# Substitutions in a minibinder against PTS sugar transporter subunit IIA

The target is PTS sugar transporter subunit IIA from *Massilicoli timonensis*.

Target sequence: MIHYIITGHANYATAMRSAIEAICGEQECLSYIDYDTTKPLEELKRQYLQTVKHGEQYIFVCDLAGATPFTVSSMLFQDHQNVRVVAGINLAAILEAIYIREDSLSEICKTMINATKTTALCFKMNAERKKKKEGGI

Starting binder: GLSPAERARVEALARSRDGQYRLAEFARRVADEIRREDGSITANELSGMRASFVVFMLENAREFFAHAIRHGLEEAEREFRGRLRRLWAFLRSQ

Structure prediction before any mutation:
């Protein structure tokens, strides 16, 4: 089983848990670690180290590239073949990823990044749509 | 509508890991079908379509399984294939 560790500033992971569980219920493959910025960094390191078990595969899904959850998880596990770290992944990409069975950690990470980039949309307002014609209709 | 026993079975299927896998696999199959029919769809567009379709099926899991119990799996898939195609038409217009 591949485990996904959702982690971010303040209540980021808790909020993601609420949204995910509203859509598809509790998921055994998901863990949630909030980064409390008022605590020593060693507490976050301890939580990440306690979560990763021998013989299992993990993807850390961090809120922000280059921020503390991302840099700490990346540095702790940079030599672990069973751990990958991604950041800036949206809810749609997480929901797709947890139902992938046959792919490597690296392929799943690529899928999550691509899904994030391609499911982010801006609704086109009516004024913008008025100028969209096909063949002078 | 559904009897209490049928409602319980719908809930069990929608909560089950295997049920959710079935929905995700169905969603991705439909996205792949649409890509095969329309060669102008890029790899990036397919990636977005697959993820959006998975989300749609998960959000509508109970309705899908209710439809499958009442009308059979083939009919439920036929109905939801149509809904996914309409979703794609909407998303593509954005």
């Amino acid at each position: 089983m591949i485990h996904y560790i959702i982690t971010g500033h303040a209540n980021y992971a808790t909020a993601m848990r609420s949204a995910i569980e509203a859509i598809c219920g509790e998921q055994e493959c998901l863990s949630y670690i909030d980064y409390d910025t008022t605590k020593p960094l060693e507490e976050l390191k301890r939580q990440y180290l306690q979560t990763v078990k021998h013989g299992e595969q993990y993807i850390f899904v961090c809120d922000l590239a280059g921020a503390t959850p991302f840099t700490v998880s990346s540095m702790l596990f940079q030599d672990h073949q069973n751990v990958r770290v991604v950041a800036g992944i949206n809810l749609a990409a997480i929901l797709e990823a947890i139902y992938i069975r046959e792919d490597s950690l690296s392929e799943i990470c690529k899928t999550m990044i691509n899904a994030t980039k391609t499911t982010a949309l801006c609704f086109k307002m009516n004024a913008e749509r008025k100028k969209k014609k096909e063949g002078g209709i | 509508g559904l009897s209490p026993a049928e409602r319980a079975r719908v809930e069990a299927l929608a909560r089950s890991r295997d049920g959710q896998y079935r929905l995700a696999e169905f969603a991705r199959r439909v996205a792949d079908e649409i890509r095969r029919e329309d060669g102008s769809i890029t790899a990036n567009e397919l990636s977005g379509m697959r993820a959006s379709f998975v989300v749609f099926m998960l959000e509508n899991a109970r309705e899908f399984f209710a439809h499958a119990i009442r009308h059979g799996l083939e009919e439920a898939e036929r109905e939801f294939r149509g809904r996914l195609r309409r979703l794609w038409a909407f998303l593509r217009s954005q």

All structures here are computed, and each effect on binding is a judgment from a model's assessment of the interface, not a measurement.

## Trial 1: Gln20Asn and Ser52Ile

Together, Gln20Asn and Ser52Ile are predicted to be harmful. Gln20, in binder helix 2, hydrogen bonds to the target's Gln27, Tyr99 and Cys24 backbone. Asparagine, one carbon shorter, reaches only Tyr99. The lost bonds plausibly outweigh Ile52's closer packing on target Thr119 and a new salt bridge from binder Arg28 to target Glu96. The starting design remains the incumbent, the best so far.

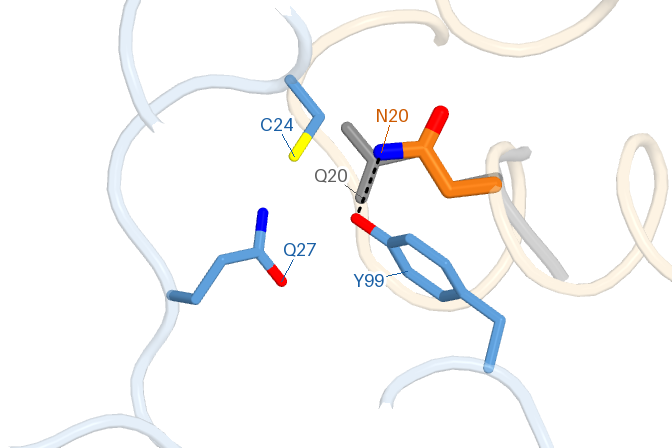
Gln20Asn near target Cys24, Gln27 and Tyr99, with the old side chain gray, the new one orange and target residues blue. These views use one predicted model apiece and draw its polar contacts as dashes; the discussion ignores those that don't recur across predictions.

## Trial 2: Glu59Arg

Predicted affinity rises with Glu59Arg, and the variant becomes the incumbent. Both side chains merely graze target Ile23 from binder helix 3, so the contacts do not explain the benefit of reversing this charge.

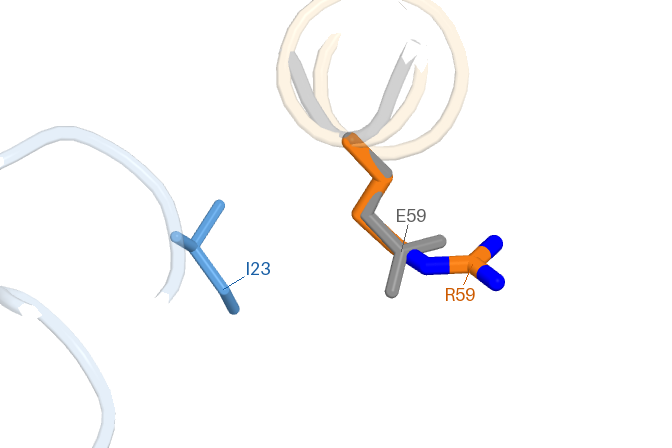
Glu59Arg beside target Ile23.

## Trial 3: Arg28Ile and Ala51Arg

Arg28Ile with Ala51Arg brings a large predicted loss. The model cannot place this variant reliably on the target. In the incumbent, Arg28 forms a salt bridge with target Glu96 and hydrogen bonds to the backbone there and at Tyr99, none of which an isoleucine side chain can do. Ala51, in helix 3, rests against the same glutamate, where arginine may not fit.

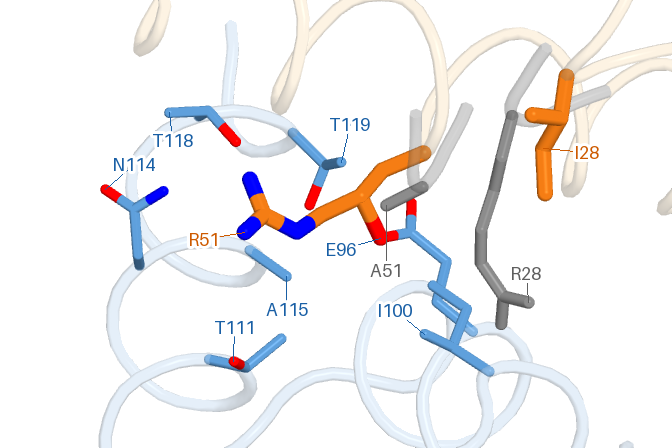
Ala51Arg and Arg28Ile among target residues including Glu96, Ile100 and Thr118.

## Trial 4: Asn44His and Val54Lys

The pair Asn44His and Val54Lys is predicted to be strongly deleterious. No dependable complex emerges. Binder Asn44 only brushes target Asn114 and Thr118, whereas Val54 packs against target Glu96. Lysine would complement that charge but may be too long for the site, although the histidine could also be responsible.

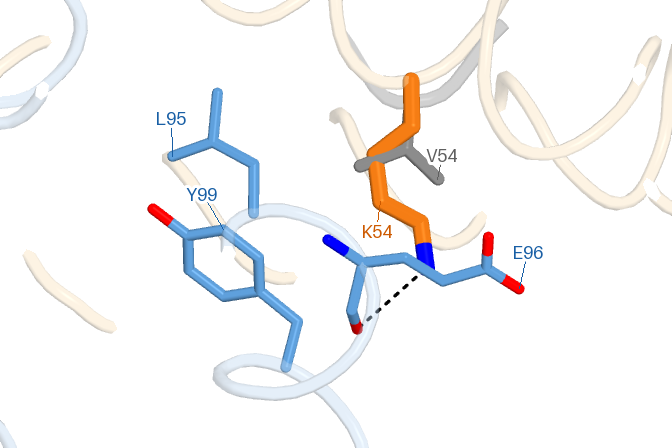
Val54Lys near target Leu95, Glu96 and Tyr99.

## Trial 5: Glu25Trp and Ala51Arg

With Glu25Trp and Ala51Arg, predicted affinity falls sharply. The binder's placement is again uncertain. Its Glu25 has no consistent target contact in the incumbent, and Ala51Arg recurs from trial 3, so suspicion falls on crowding at position 51, though arginine is not tested alone.

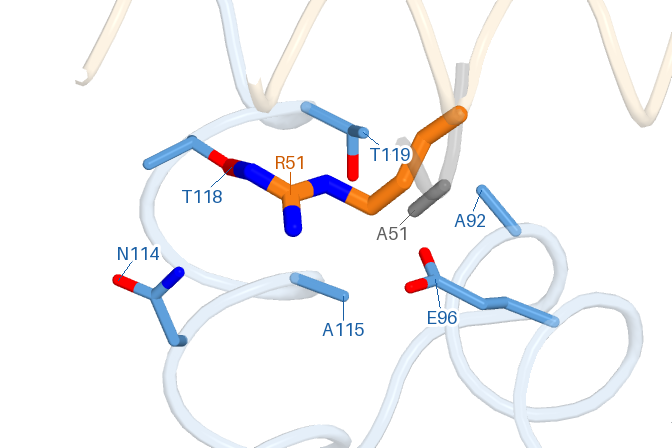
Ala51Arg near target Ala92, Glu96, Ala115 and Thr119.

## Trial 6: Arg28Glu and Leu58Pro

The variant carrying Arg28Glu and Leu58Pro underperforms badly in silico. It has no trustworthy bound structure, and either substitution could be the cause. Glutamate puts a negative charge where Arg28 pairs with target Glu96. Proline replaces a leucine that packs on target Tyr99 and, lacking a backbone NH, may distort binder helix 3.

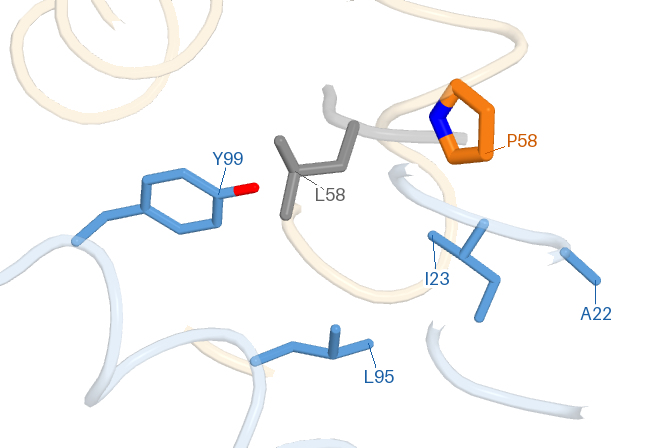
Leu58Pro, overlaid on the incumbent's pose, near target Ile23, Leu95 and Tyr99.

## Trial 7: Ala51Pro

On its own, Ala51Pro is predicted to be very harmful. Yet proline keeps the contact with target Glu96 and adds Ala115 and Thr119, while the backbone of binder Ser47 gains a hydrogen bond to target Thr118. Strain in helix 3 is a plausible cost that these extra contacts do not reveal.

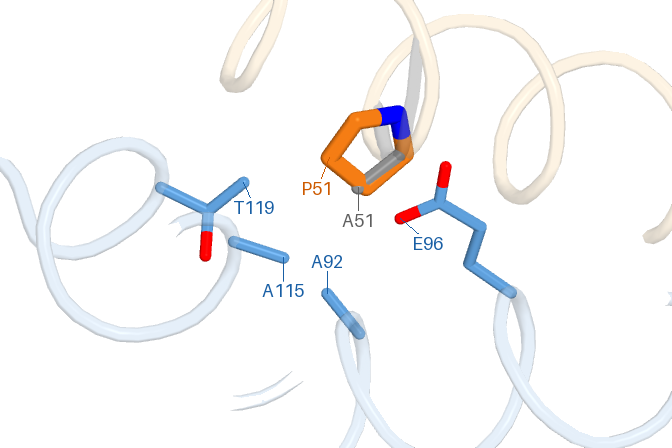
Ala51Pro with target Ala92, Glu96, Ala115 and Thr119.

## Trial 8: Tyr21Leu

Tyr21Leu is predicted to be neutral, and the incumbent stays. Like tyrosine, leucine packs from helix 2 against target Tyr99 and Arg101, which suggests that neither the ring nor its hydroxyl is essential.

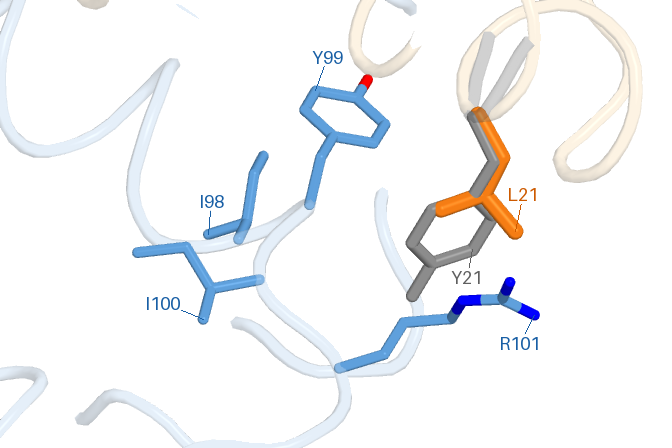
Tyr21Leu beside target Tyr99 and Arg101.

## Trial 9: Ser47Thr and Gln94Val

Combining Ser47Thr with Gln94Val gives a predicted loss. Binder Ser47 hydrogen bonds to the backbone of target Ala115, whereas threonine only packs there and on Asn114. At the binder's C-terminus, valine retains packing on target Phe123 and bonds to Lys124 through its own backbone, but lacks the amide that glutamine offers the Lys124 backbone. Either missing bond could matter.

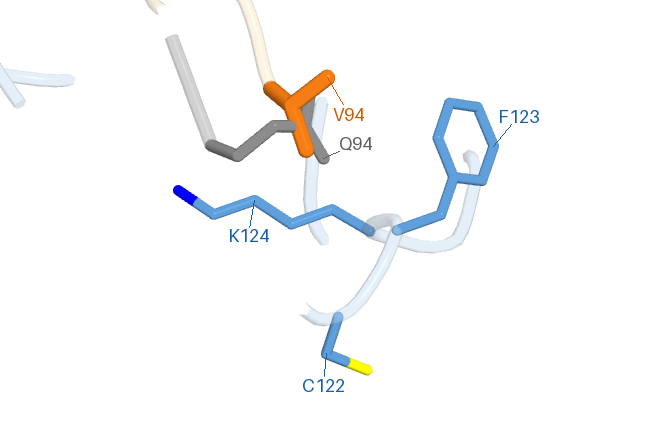
Gln94Val beside target Cys122, Phe123 and Lys124.

## Trial 10: Ala51Lys and Gln94Val

Ala51Lys with Gln94Val is predicted to be severely deleterious. The model finds no convincing way to dock it. Since Val94 appears in the milder loss of trial 9, lysine is the likelier cause. As with arginine, a charge opposite to target Glu96 apparently cannot compensate for bulk at position 51.

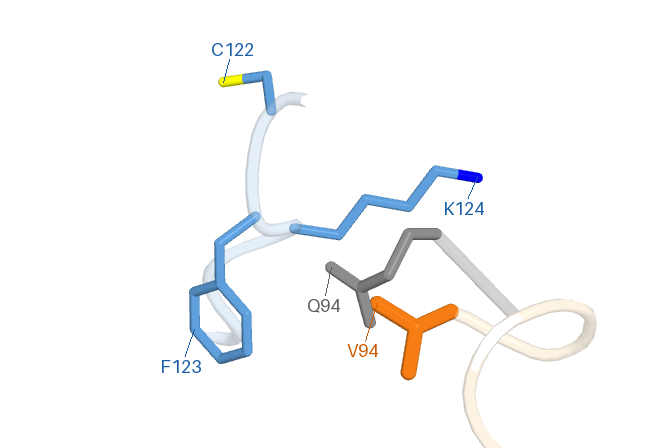
Gln94Val, overlaid on the incumbent's pose, near target Phe123 and Lys124.

## Trial 11: Tyr21Asn

Predicted affinity falls steeply with Tyr21Asn. Asparagine scarcely reaches target Tyr99 and Arg101, against which both tyrosine and leucine pack. The position seems to need a side chain able to fill that space, and asparagine's poor helix propensity may add to the cost.

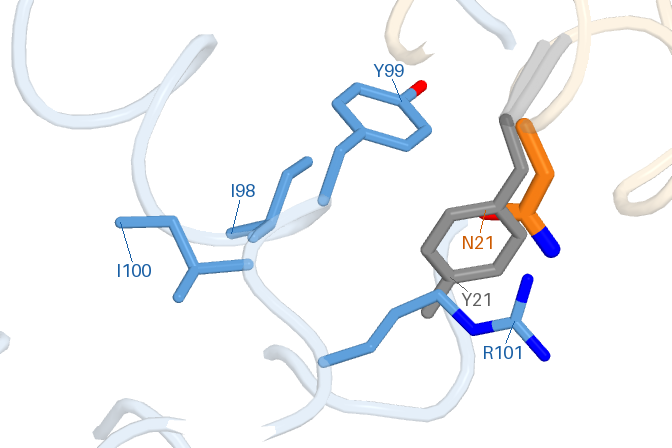
Tyr21Asn beside target Tyr99 and Arg101.

## Trial 12: Asn44Asp and Ser47Ala

Asn44Asp and Ser47Ala are predicted to be harmless together, without displacing the incumbent. Aspartate packs on target Thr118, which asparagine only skims, while alanine gives up serine's hydrogen bond to target Ala115. The effects may cancel, or both may be small.

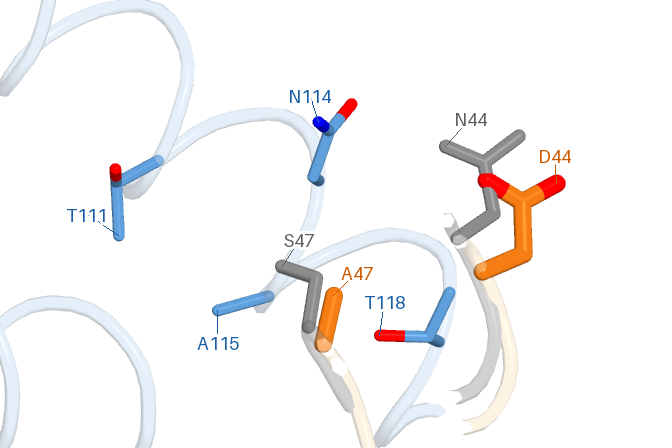
Ser47Ala and Asn44Asp near target Asn114, Ala115 and Thr118.

## Trial 13: Gly48Thr and Val54His

A large predicted loss follows Gly48Thr and Val54His. The binding mode becomes uncertain. In the incumbent, the backbone of Gly48 hydrogen bonds to target Thr118, an approach that a branched side chain could obstruct. Histidine may also be too bulky for Val54's place against target Glu96.

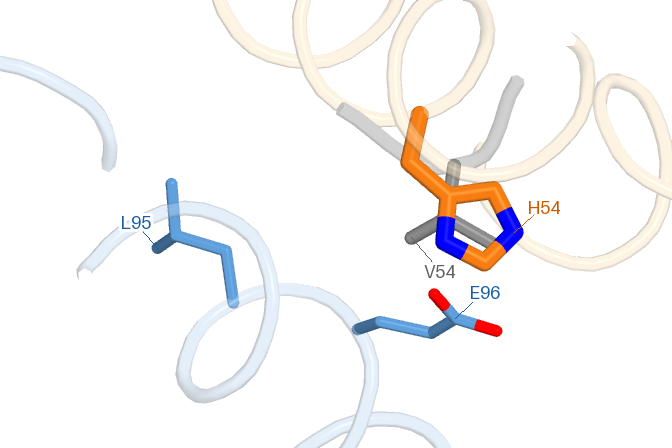
Val54His near target Leu95 and Glu96.

## Trial 14: Asn44Asp and Ser52Asn

Asn44Asp with Ser52Asn outperforms the incumbent in silico and replaces it. Both helix 3 positions advance from glancing contact to packing, Asp44 on target Thr118 and Asn52 on target Thr119. The gain may depend on the combination, since Asp44 also appears in neutral trial 12, and Ile52 packs on Thr119 in the predicted loss of trial 1.

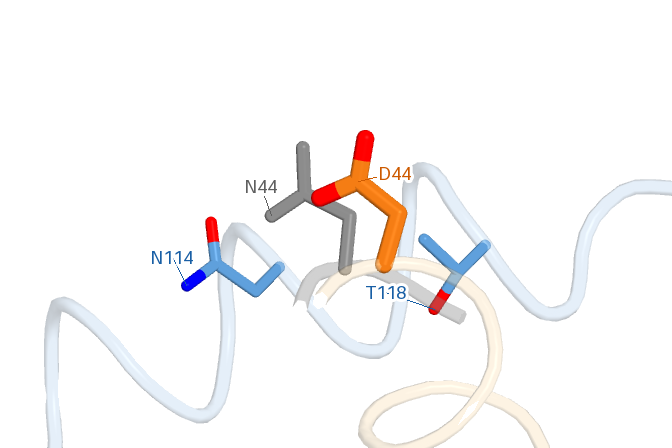
Asn44Asp beside target Asn114 and Thr118.

## Trial 15: Val55Ala

Val55Ala is predicted to be deleterious. Valine covers a hydrophobic patch formed by target Ala92 and Leu95, whereas alanine, two methyl groups smaller, only grazes Leu95. Binder Leu58 now packs on Leu95, but apparently cannot make up the difference, and valine stays.

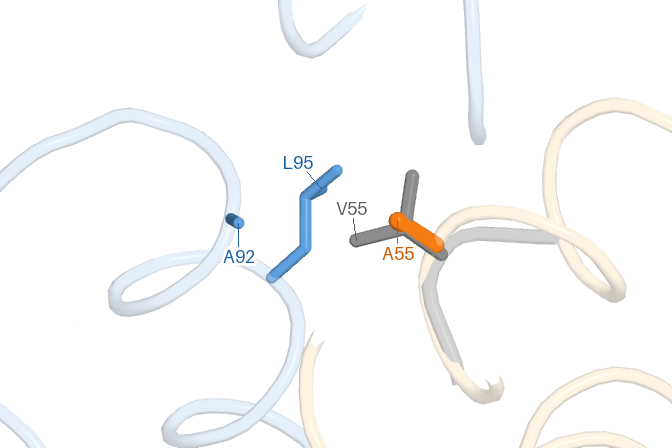
Val55Ala opposite target Ala92 and Leu95.

## Trial 16: Tyr21Gln and Phe65Tyr

Tyr21Gln and Phe65Tyr are predicted to be helpful together, giving a new incumbent. Glutamine preserves the packing on target Tyr99 and Arg101 and adds a hydrogen bond to the Tyr99 backbone. Its extra carbon plausibly supplies the reach that asparagine lacks. Binder Arg28 loses its own bond to that backbone and regains a salt bridge with target Glu96, absent from the preceding incumbent. Neither residue at binder position 65 contacts the target consistently, so Gln21 is the likelier contributor, though it is not tested alone.

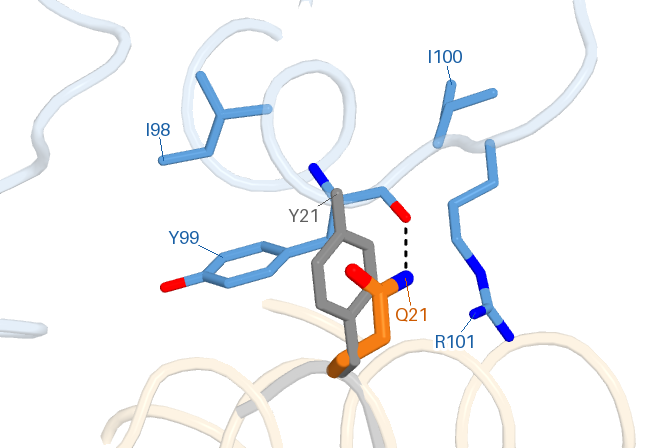
Tyr21Gln beside target Tyr99 and Arg101.

## The final design

The best design overall comes from trial 16 and carries Tyr21Gln, Asn44Asp, Ser52Asn, Glu59Arg and Phe65Tyr. It far outperforms the starting binder in silico, and its interface is modelled with confidence.

Final binder: GLSPAERARVEALARSRDGQQRLAEFARRVADEIRREDGSITADELSGMRANFVVFMLRNAREFYAHAIRHGLEEAEREFRGRLRRLWAFLRSQ

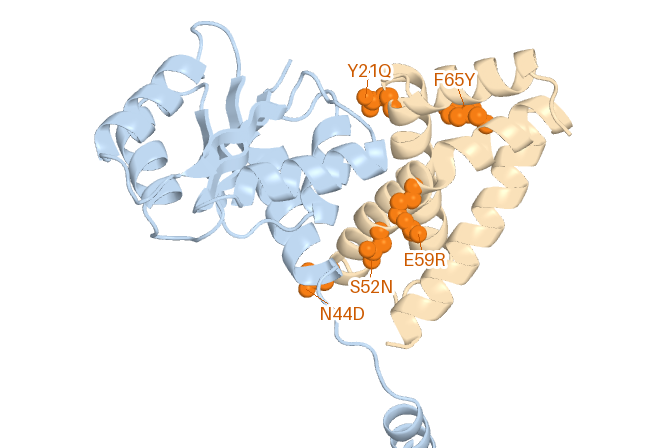
The final complex, with the target pale blue, the binder pale orange and side chains that differ from the start as orange spheres.

## What this target wants from a binder

The predictions favor surrounding target Tyr99 with binder residues 17, 20, 21, 24 and 58. Reach appears important in helix 2: glutamine at 20 spans a hydrogen-bond network, and position 21 accepts glutamine, leucine or tyrosine but not asparagine. In the final model, binder Glu25 pairs with target Arg101, and binder Arg28 with target Glu96.

Along helix 3, the predictions favor a close fit: glycine at 48, alanine at 51, and valine at 54 and 55, the last covering target Ala92 and Leu95. Binder Asp44 and Asn52 together suit target Thr118 and Thr119, and arginine is preferred to glutamate at 59, where it finally packs on target Ile23. Binder Phe90 and Gln94 extend the interface to target Phe123.

The predictions argue against proline within helix 3 and against shrinking Val55. On the evidence of paired substitutions only, they also disfavor shortening Gln20, replacing Arg28, and placing larger side chains at 48, 51 or 54, even when their charge complements the target's Glu96.